The starting design was a 119-residue nanobody set against a type II toxin-antitoxin system RelE/ParE family toxin from Cellvibrio.

Target sequence: MMATFYFTEQAEKDLEAIIDFTVQRWGAAQSHNYIDDLEVLAQILADNPLLGAEREELSQGLRSFPYQSHLLFYVLQKDGITIVRVLHTSVDVVRYF

Starting nanobody: QVQLQESGGGLVQAGGSLRLSCAASGSISRLRVTGWYRQAPGKLRELVAAITRNDLEIYADSVKGRFTISRDNAKNTVYLQMNSLKAEDTAVYYCNAIRRIGGRLYSYWGQGTQVTVSS

Predicted structure:
């Protein structure tokens, strides 16, 4: 039995930008590998929601988990998680919360 | 249908090392992710480590720097090298694998192997 993960509209926009960059720089095959691994990670986080670091200083109930050069930000749901942002590790994350 | 067989568990002193093996029936390269979970008495089963088919490694914070997951596709085997073992690592360790067939995900589990860390 597997928990569910969702992406907010803003997280989807974050991903579209990353995918567009990845395709331009490394081609479609690398973009597919990135997306495939992201889906695996999202599922693992949905099934193990306490895995990410608590980010209460940014927002109540927020957690983050690193993925490549980005951080996945998510909140717990009744039966999984919702990924709210996917931000590059170099950004000042306070600006986004 | 994937069958998983763990081995390598046992009794070890704190600070010691063990290597767990998980042999899969059929090609491990078809599995999206393989990994290890553990369950101590009275606790929920928790992720220890996982490795994707693209070699992305995922670790629980409690084991980072001490445990290393690896995969040998030729042997259809996933390994968990456990170093600097602590009493809190005592648990039954389960191999897990996820396969996507069409649009559905299928999860497979081994029978478990006991790891006991004594002080």
């Amino acid at each position: 039995m597997m928990a569910t993960f969702y992406f907010t509209e803003q997280a989807e926009k974050d991903l579209e930008a990353i995918i567009d960059f990845t395709v331009q720089r490394w081609g479609a095959a690398q973009s597919h590998n990135y997306i495939d691994d992201l889906e695996v990670l999202a599922q693992i986080l949905a099934d193990n929601p306490l895995l990410g670091a608590e980010r209460e200083e940014l927002s109540q109930g927020l957690r983050s988990f690193p993925y490549q050069s980005h951080l996945l930000f998510y909140v717990l749901q009744k039966d999984g998680i919702t990924i709210v942002r996917v931000l590059h590790t170099s950004v000042d994350v306070v600006r986004y919360f | 249908q994937v069958q998983l067989q763990e081995s390598g568990g046992g009794l070890v002193q704190a600070g010691g090392s063990l290597r767990l093996s998980c042999a899969a029936s059929g090609s491990i390269s078809r599995l999206r992710v393989t990994g290890w979970y553990r369950q101590a008495p009275g606790k929920l089963r928790e992720l220890v480590a996982a490795i994707t088919r693209n070699d992305l490694e995922i670790y629980a914070d409690s084991v980072k720097g001490r445990f290393t997951i690896s995969r040998d596709n030729a042997k259809n085997t996933v390994y968990l090298q456990m170093n600097s073992l602590k009493a809190e690592d005592t648990a039954v360790y389960y191999c897990n694998a996820i396969r996507r067939i069409g649009g559905r995900l299928y999860s497979y589990w081994g029978q478990g192997t006991q790891v006991t860390v004594s002080s």

All structures and changes in binding were computed, not measured. Numbering runs sequentially along each chain rather than by an antibody scheme, and residues are the binder's unless marked as the target's.

The nanobody lay along a target helix. At its acidic end, R32, R53 and R100 formed salt bridges in the region of target D36 and E39, while T52 and N54 of CDR2 hydrogen-bonded to target D37. V33 of CDR1 rested on target V40, L56 and I58 reached a patch formed by target L41, F65 and Y67, and CDR3 covered target M2 and Q43. From the framework, Y37 hydrogen-bonded to target N48 and L47 met target L51. Each variant was made from the best design so far, called the reference.

## Variant 1

In L56H/I58Y/S107V, the original L56 lay against target D37 and Y67, I58 lay against target L41 and F65, and S107 grazed target M2. With these substitutions, the predicted hold on the target loosened sharply. No reliable pose emerged, so crowding of the hydrophobic patch by tyrosine was only a conjecture.

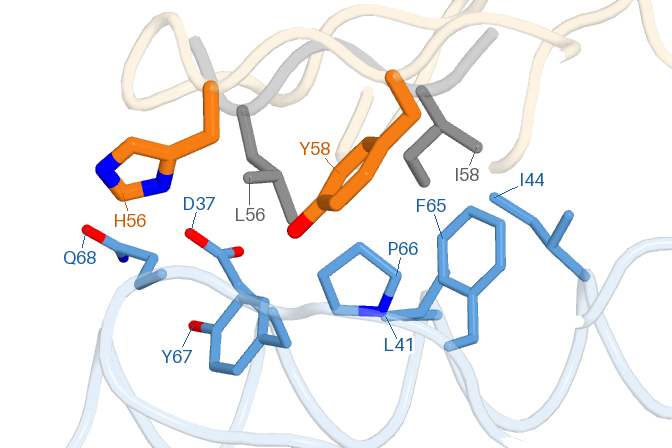
I58Y and L56H near target D37, L41, F65 and Y67, with old side chains gray, new ones orange and target residues blue. Each close-up shows one of several predicted models, with close polar atoms joined by dashes; the text goes by what most predictions agree on, which may be fewer bonds.

## Variant 2

R53K/S107K replaced an arginine paired with target D36 and a CDR3 serine that hardly reached target M2. In predicted binding, it was an improvement, and it became the reference. K107 packed against target M2 and formed a salt bridge with target D47. That probably outweighed the loss of the bridge from position 53 and of R32's hydrogen bond to the target D36 backbone, though neither substitution was tested alone.

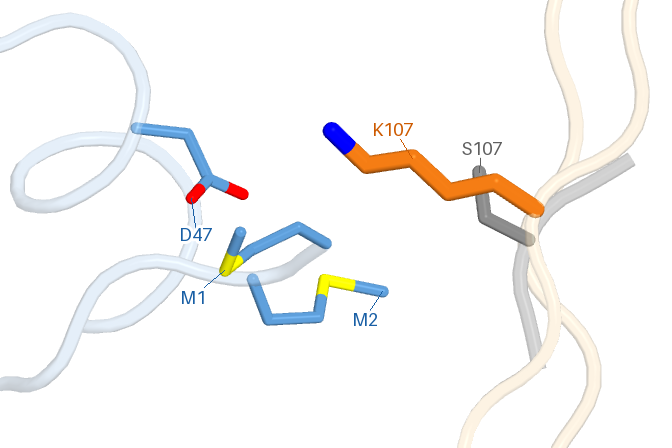
S107K with target M1, M2 and D47.

## Variant 3

L56F/K107S changed the leucine on target D37 and Y67 and removed the lysine on target M2 and D47. The prediction was no gain, no loss, and the reference stayed. F56 lay against target L41 and Y67, while S107 gave up the salt bridge. Better aromatic packing may have offset the missing charge pair.

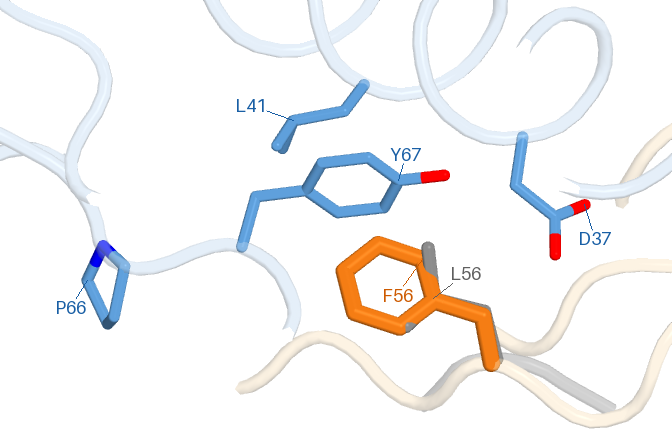
L56F among target D37, L41, P66 and Y67.

## Variant 4

V33I/L105M altered the valine on target V40 and the leucine on target M2. The variant was expected to lose affinity and was set aside. I33 additionally reached target I44, and M105 kept target M2. The contacts did not explain the loss, but touching more of the target was evidently not enough.

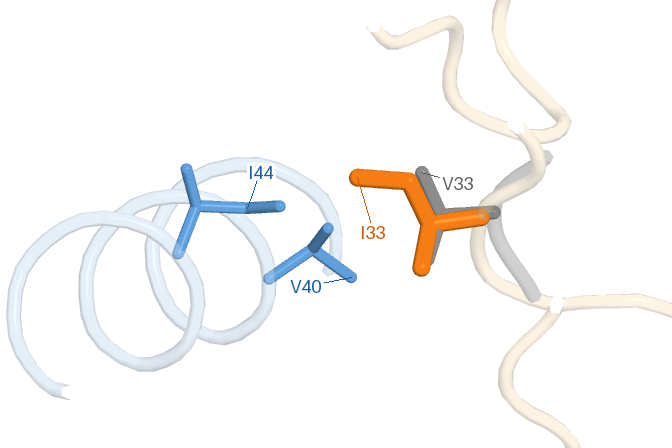
V33I beside target V40 and I44.

## Variant 5

Before T52K/L56I/K107E, T52 hydrogen-bonded to target D37 and touched target V40, L56 met target D37 and Y67, and K107 paired with target D47. Computed binding placed the variant far below the reference. Its pose was uncertain. A long lysine might not fit the threonine's site, and glutamate at 107 could be repelled by target D47.

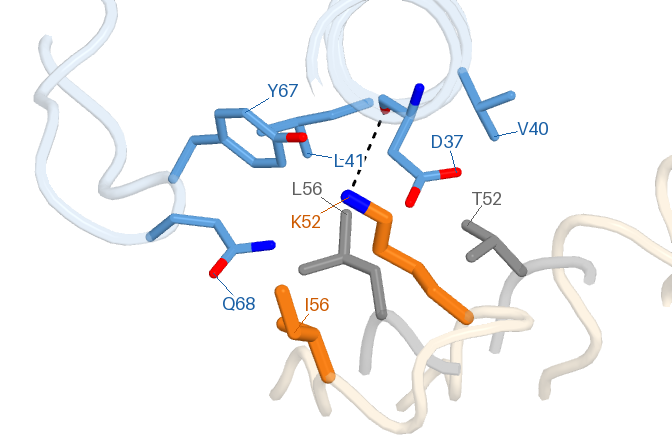
T52K and L56I near target D37, V40 and Y67.

## Variant 6

V33I/A50V enlarged the valine on target V40 and a CDR2 alanine that skimmed target I44. With this pair, the modelled hold loosened. Both new side chains packed against target I44, as did framework L47. Isoleucine at 33 had again accompanied a loss, suggesting that extra bulk over this face of the helix was unhelpful.

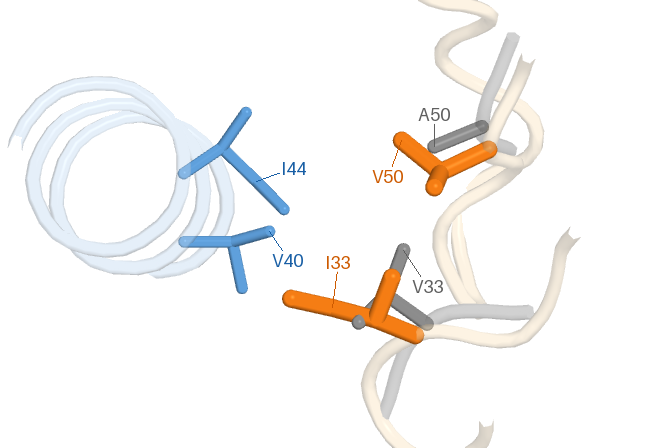
V33I and A50V facing target V40 and I44.

## Variant 7

L105Y/K107V changed CDR3 residues that both lay on target M2, the lysine also pairing with target D47. For predicted binding, it was neither a gain nor a loss, and it was not carried forward. Both replacements still covered target M2, and Y105 hydrogen-bonded to target E39, perhaps compensating for the lost salt bridge.

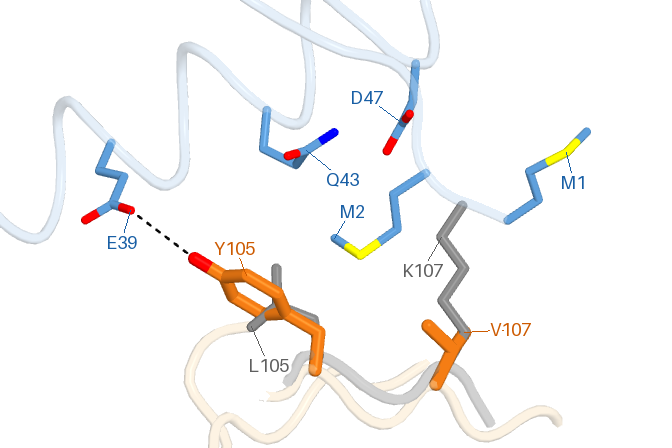
L105Y and K107V with target M2, E39, Q43 and D47.

## Variant 8

V33Y/L56I/Y59A replaced the valine on target V40, the leucine on target D37 and Y67, and a tyrosine brushing target F65. This was one to drop, predicted to bind far worse. Y33 spanned target V40 and I44, I56 traded target Y67 for Q68, A59 made no lasting contact, and I98 left target M2. Bulk at 33 and lost packing on the target's aromatic ring were both plausible causes.

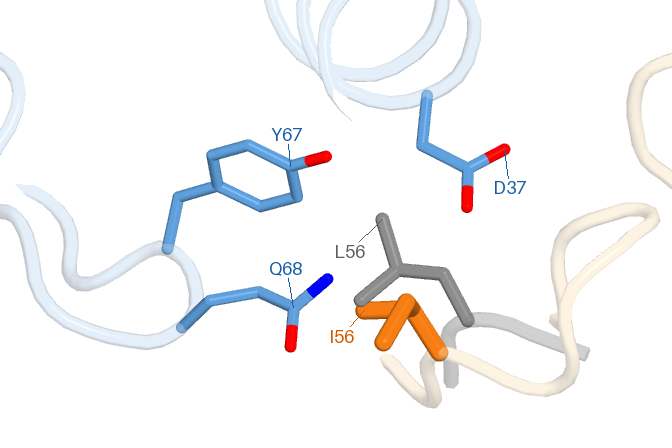
L56I near target D37, Y67 and Q68.

## Variant 9

V33F/T52V/Y59H altered the valine on target V40, the threonine bonded to target D37, and the tyrosine at the edge of target F65. The variant was predicted to lose much affinity. The binder shifted: F33 sat on target I44, V52 and N54 no longer packed against target D37, and R32 switched from target E39 to D37. Valine resembles threonine in shape but lacks the hydroxyl, so a lost anchor, together with the ring at 33, may have displaced CDR2.

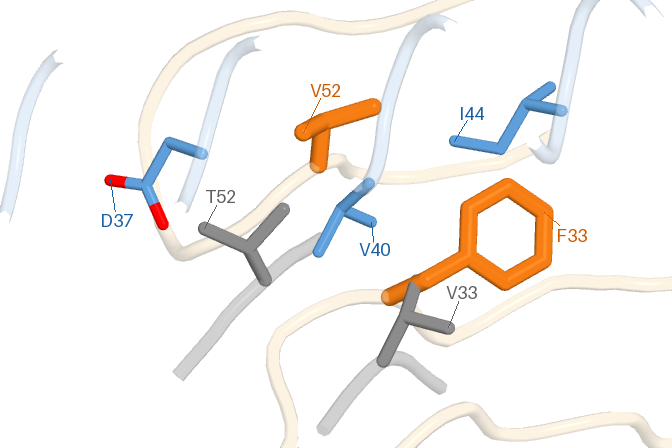
T52V and V33F with target D37, V40 and I44.

## Variant 10

R32N/L56F/I98L removed an arginine bridging target D36 and E39, the leucine on target D37 and Y67, and an isoleucine on target M2. The calculation placed it above the reference, and it became the new one. F56 packed against target L41 and Y67, while N32 and L98 made only glancing contacts. The ring was a likely contributor, consistent with variant 3, although it was not isolated. R32's salt bridges appeared dispensable.

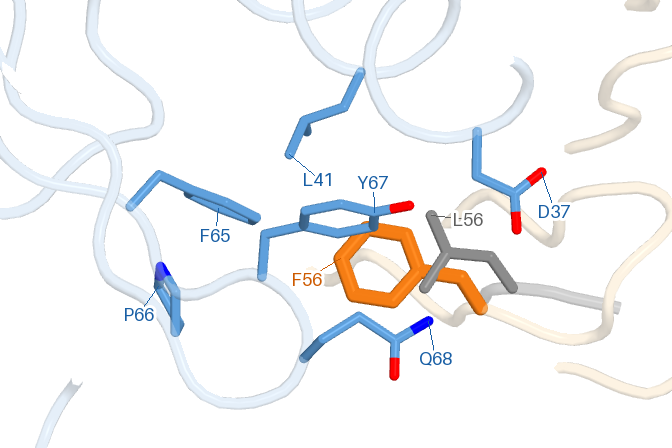
L56F beside target L41, F65, P66 and Y67.

## Variant 11

In I58F/R100G/L105I, the old I58 nestled among target L41, I44 and F65, R100 paired with target E39, and L105 covered target M2 and Q43. With these changes, the predicted grip weakened greatly. The binder could not be placed with confidence. The ring may have overfilled the site at 58, while glycine removed a charge and could have made CDR3 floppier.

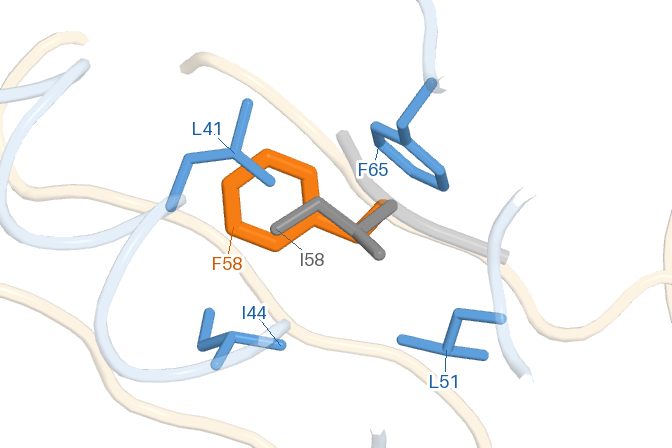
I58F among target L41, I44, L51 and F65.

## Variant 12

N54K/F56Y changed the asparagine on target N33 and D37 and the phenylalanine on target L41 and Y67. In modelled binding, it was a large step backward. K54 formed a salt bridge with target D37, and Y56 hydrogen-bonded to the target P66 backbone. However, Y56 left target L41, T52 lost target D37, and V33 lost target V40. The new polar bonds seemed to come at the expense of more useful contacts.

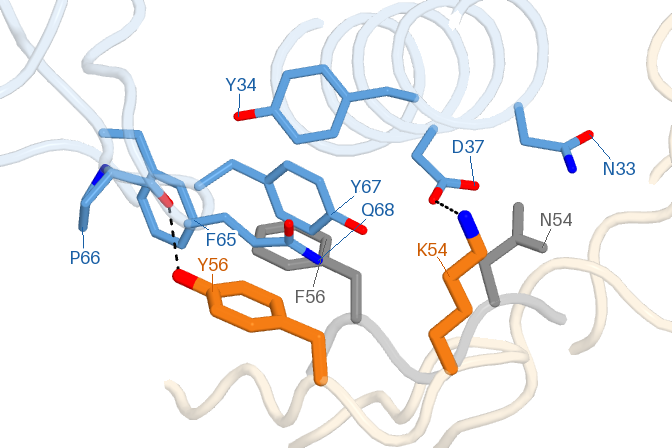
F56Y and N54K near target N33, D37, P66 and Y67.

## Variant 13

F56N/R100I/L105I replaced the ring on target L41 and Y67, the arginine paired with target E39, and the leucine on target M2 and Q43. The variant was dropped, with far worse predicted binding. N56 hydrogen-bonded to target D37 and Q68, I100 merely grazed target V40, and I105 kept the leucine's partners. Hydrogen bonds, which must compete with water, probably could not repay the lost packing and salt bridge.

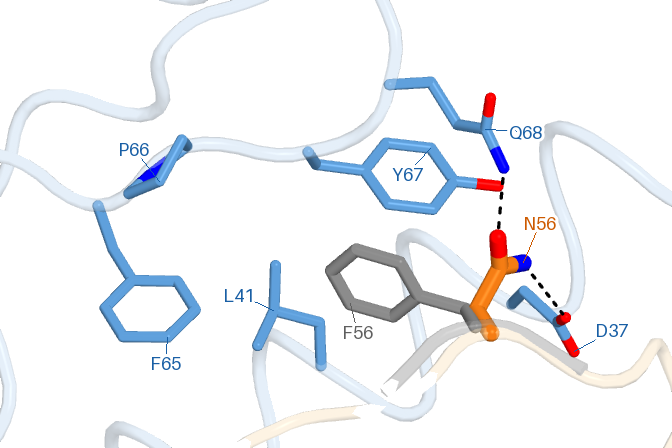
F56N with target D37, L41, Y67 and Q68.

## Variant 14

I58M/L105A altered the isoleucine among target L41, I44 and F65 and the leucine on target M2 and Q43. It was expected to lose affinity. M58 kept the same partners, whereas A105 no longer reached target Q43. Either that gap or the cost of ordering a flexible methionine could have been responsible.

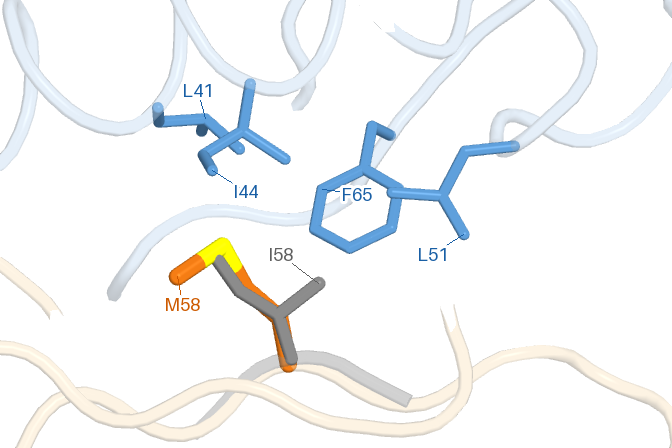
I58M beside target L41, I44, L51 and F65.

## Variant 15

V33W/I58F/K107F put rings in place of the valine on target V40 and I44, the isoleucine on target L41, I44 and F65, and the lysine on target M2 and D47. The prediction put it far below the reference. There was no dependable pose to inspect. Crowding would fit the earlier results with aromatics at 33 or 58, and the charge facing target D47 was also gone.

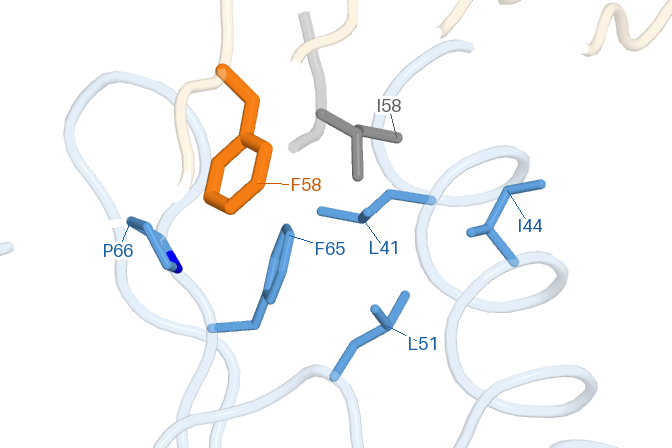
I58F near target L41, I44, F65 and P66.

## Variant 16

A50N/Y59L/Y106F changed residues that only brushed target I44, L51 and M2, respectively. With these substitutions, the computed hold loosened. N50 pressed against target I44, L59 had no stable partner, and F106 stayed peripheral. As in variant 6, a larger residue at 50 may have been unwelcome, here setting a polar amide against a hydrophobic side chain.

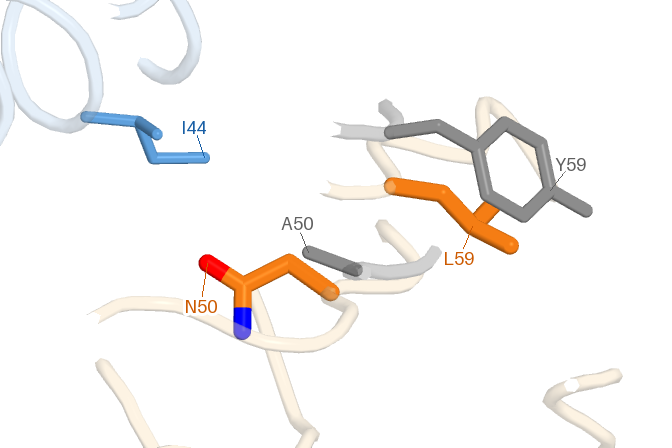
A50N and Y59L with target I44.

## Variant 17

V33G/N54L/R100K replaced the valine on target V40 and I44, the asparagine on target N33 and D37, and the arginine paired with target E39. In predicted binding, it improved on the reference and took its place. G33 scarcely touched target V40. L54 packed against target N33 and D37, both it and K53 made backbone hydrogen bonds to target D37, and K100 bridged target D36 as well as E39. Removing bulk at 33 may have let CDR2 settle against the helix, though the three contributions could not be separated.

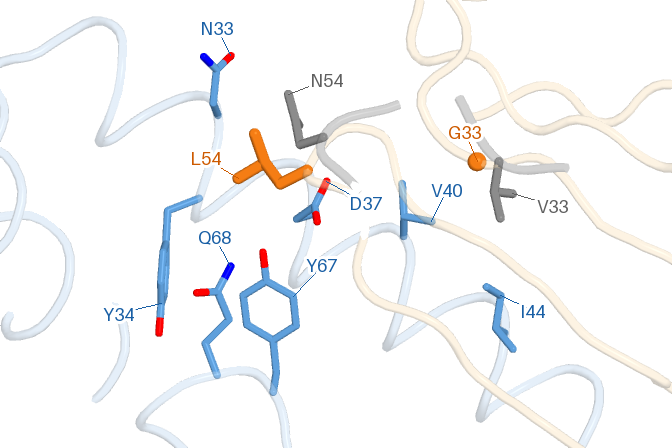
N54L and V33G along target N33, D37, V40 and I44.

## Variant 18

L54S/F56P changed the leucine on target N33 and D37 and the phenylalanine, which now lay across target F65, P66 and Y67. It was a variant to discard, modelled to bind far worse. S54 hydrogen-bonded to target D37, but T52 and K53 lost their bonds to it, and P56 made no persistent contact. Proline removed the aromatic packing and may also have distorted the loop.

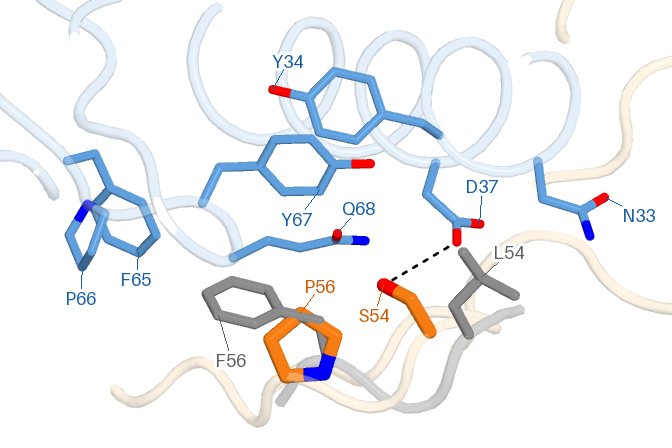
L54S and F56P near target N33, D37, F65 and Y67.

## Variant 19

L54K/F56M/L98I altered the leucine on target N33 and D37, the ring on target F65, P66 and Y67, and the leucine on target Q43. The variant was predicted to lose affinity. K54 preserved the old contacts, but M56 moved to target L41 and Y67, I98 left target Q43, and K53 lost its backbone bond to target D37. Methionine was perhaps only a partial stand-in for the flat ring.

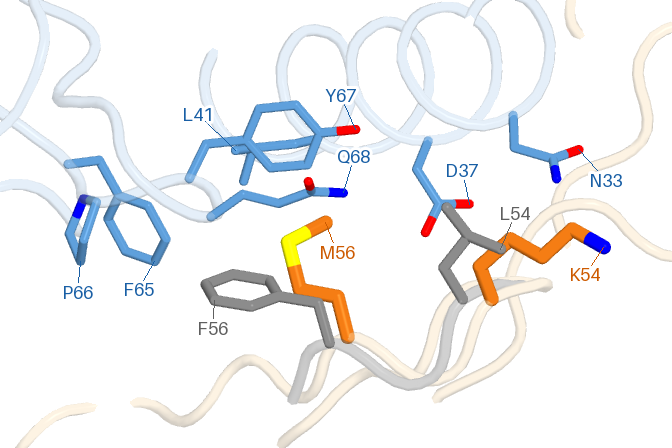
F56M and L54K with target N33, D37, L41 and Y67.

## The resulting design

The best design was variant 17, predicted to bind far better than the start. It carried R32N/V33G/R53K/N54L/L56F/I98L/R100K/S107K, accumulated through variants 2, 10 and 17, and its interface was modelled with confidence.

Final sequence: QVQLQESGGGLVQAGGSLRLSCAASGSISRLNGTGWYRQAPGKLRELVAAITKLDFEIYADSVKGRFTISRDNAKNTVYLQMNSLKAEDTAVYYCNALRKIGGRLYKYWGQGTQVTVSS

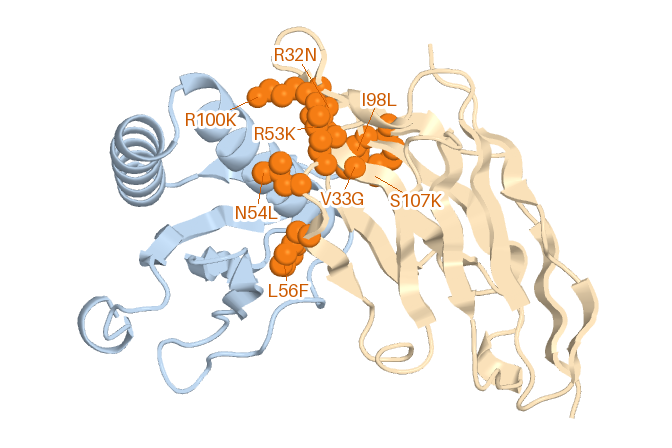
The whole final complex, with the target pale blue, the binder pale orange and side chains that differ from the start as orange spheres.

Because substitutions always came in groups, the preferences at single positions are inferences. The predictions favored a CDR2 anchored on target D37 through the T52 hydroxyl and backbone hydrogen bonds from 53 and 54. Beside this anchor they favored hydrophobic packing, with phenylalanine at 56 over target F65, P66 and Y67, and isoleucine at 58 among target L41, I44 and F65.

In CDR3 they favored positive side chains facing the target's acids: K100 for target D36 and E39, and K107 for target D47, although the latter could be traded for other contacts. Leucines at 98 and 105 covered target Q43, while framework Y37 and L47 held the target loop at N48 and L51.

The predictions argued against enlarging 33 or 50, placing a ring at 58, putting a polar residue or proline at 56, and removing the charge at 100. They also disfavored every variant that broke the bond between T52 and target D37, even when new salt bridges or hydrogen bonds formed nearby.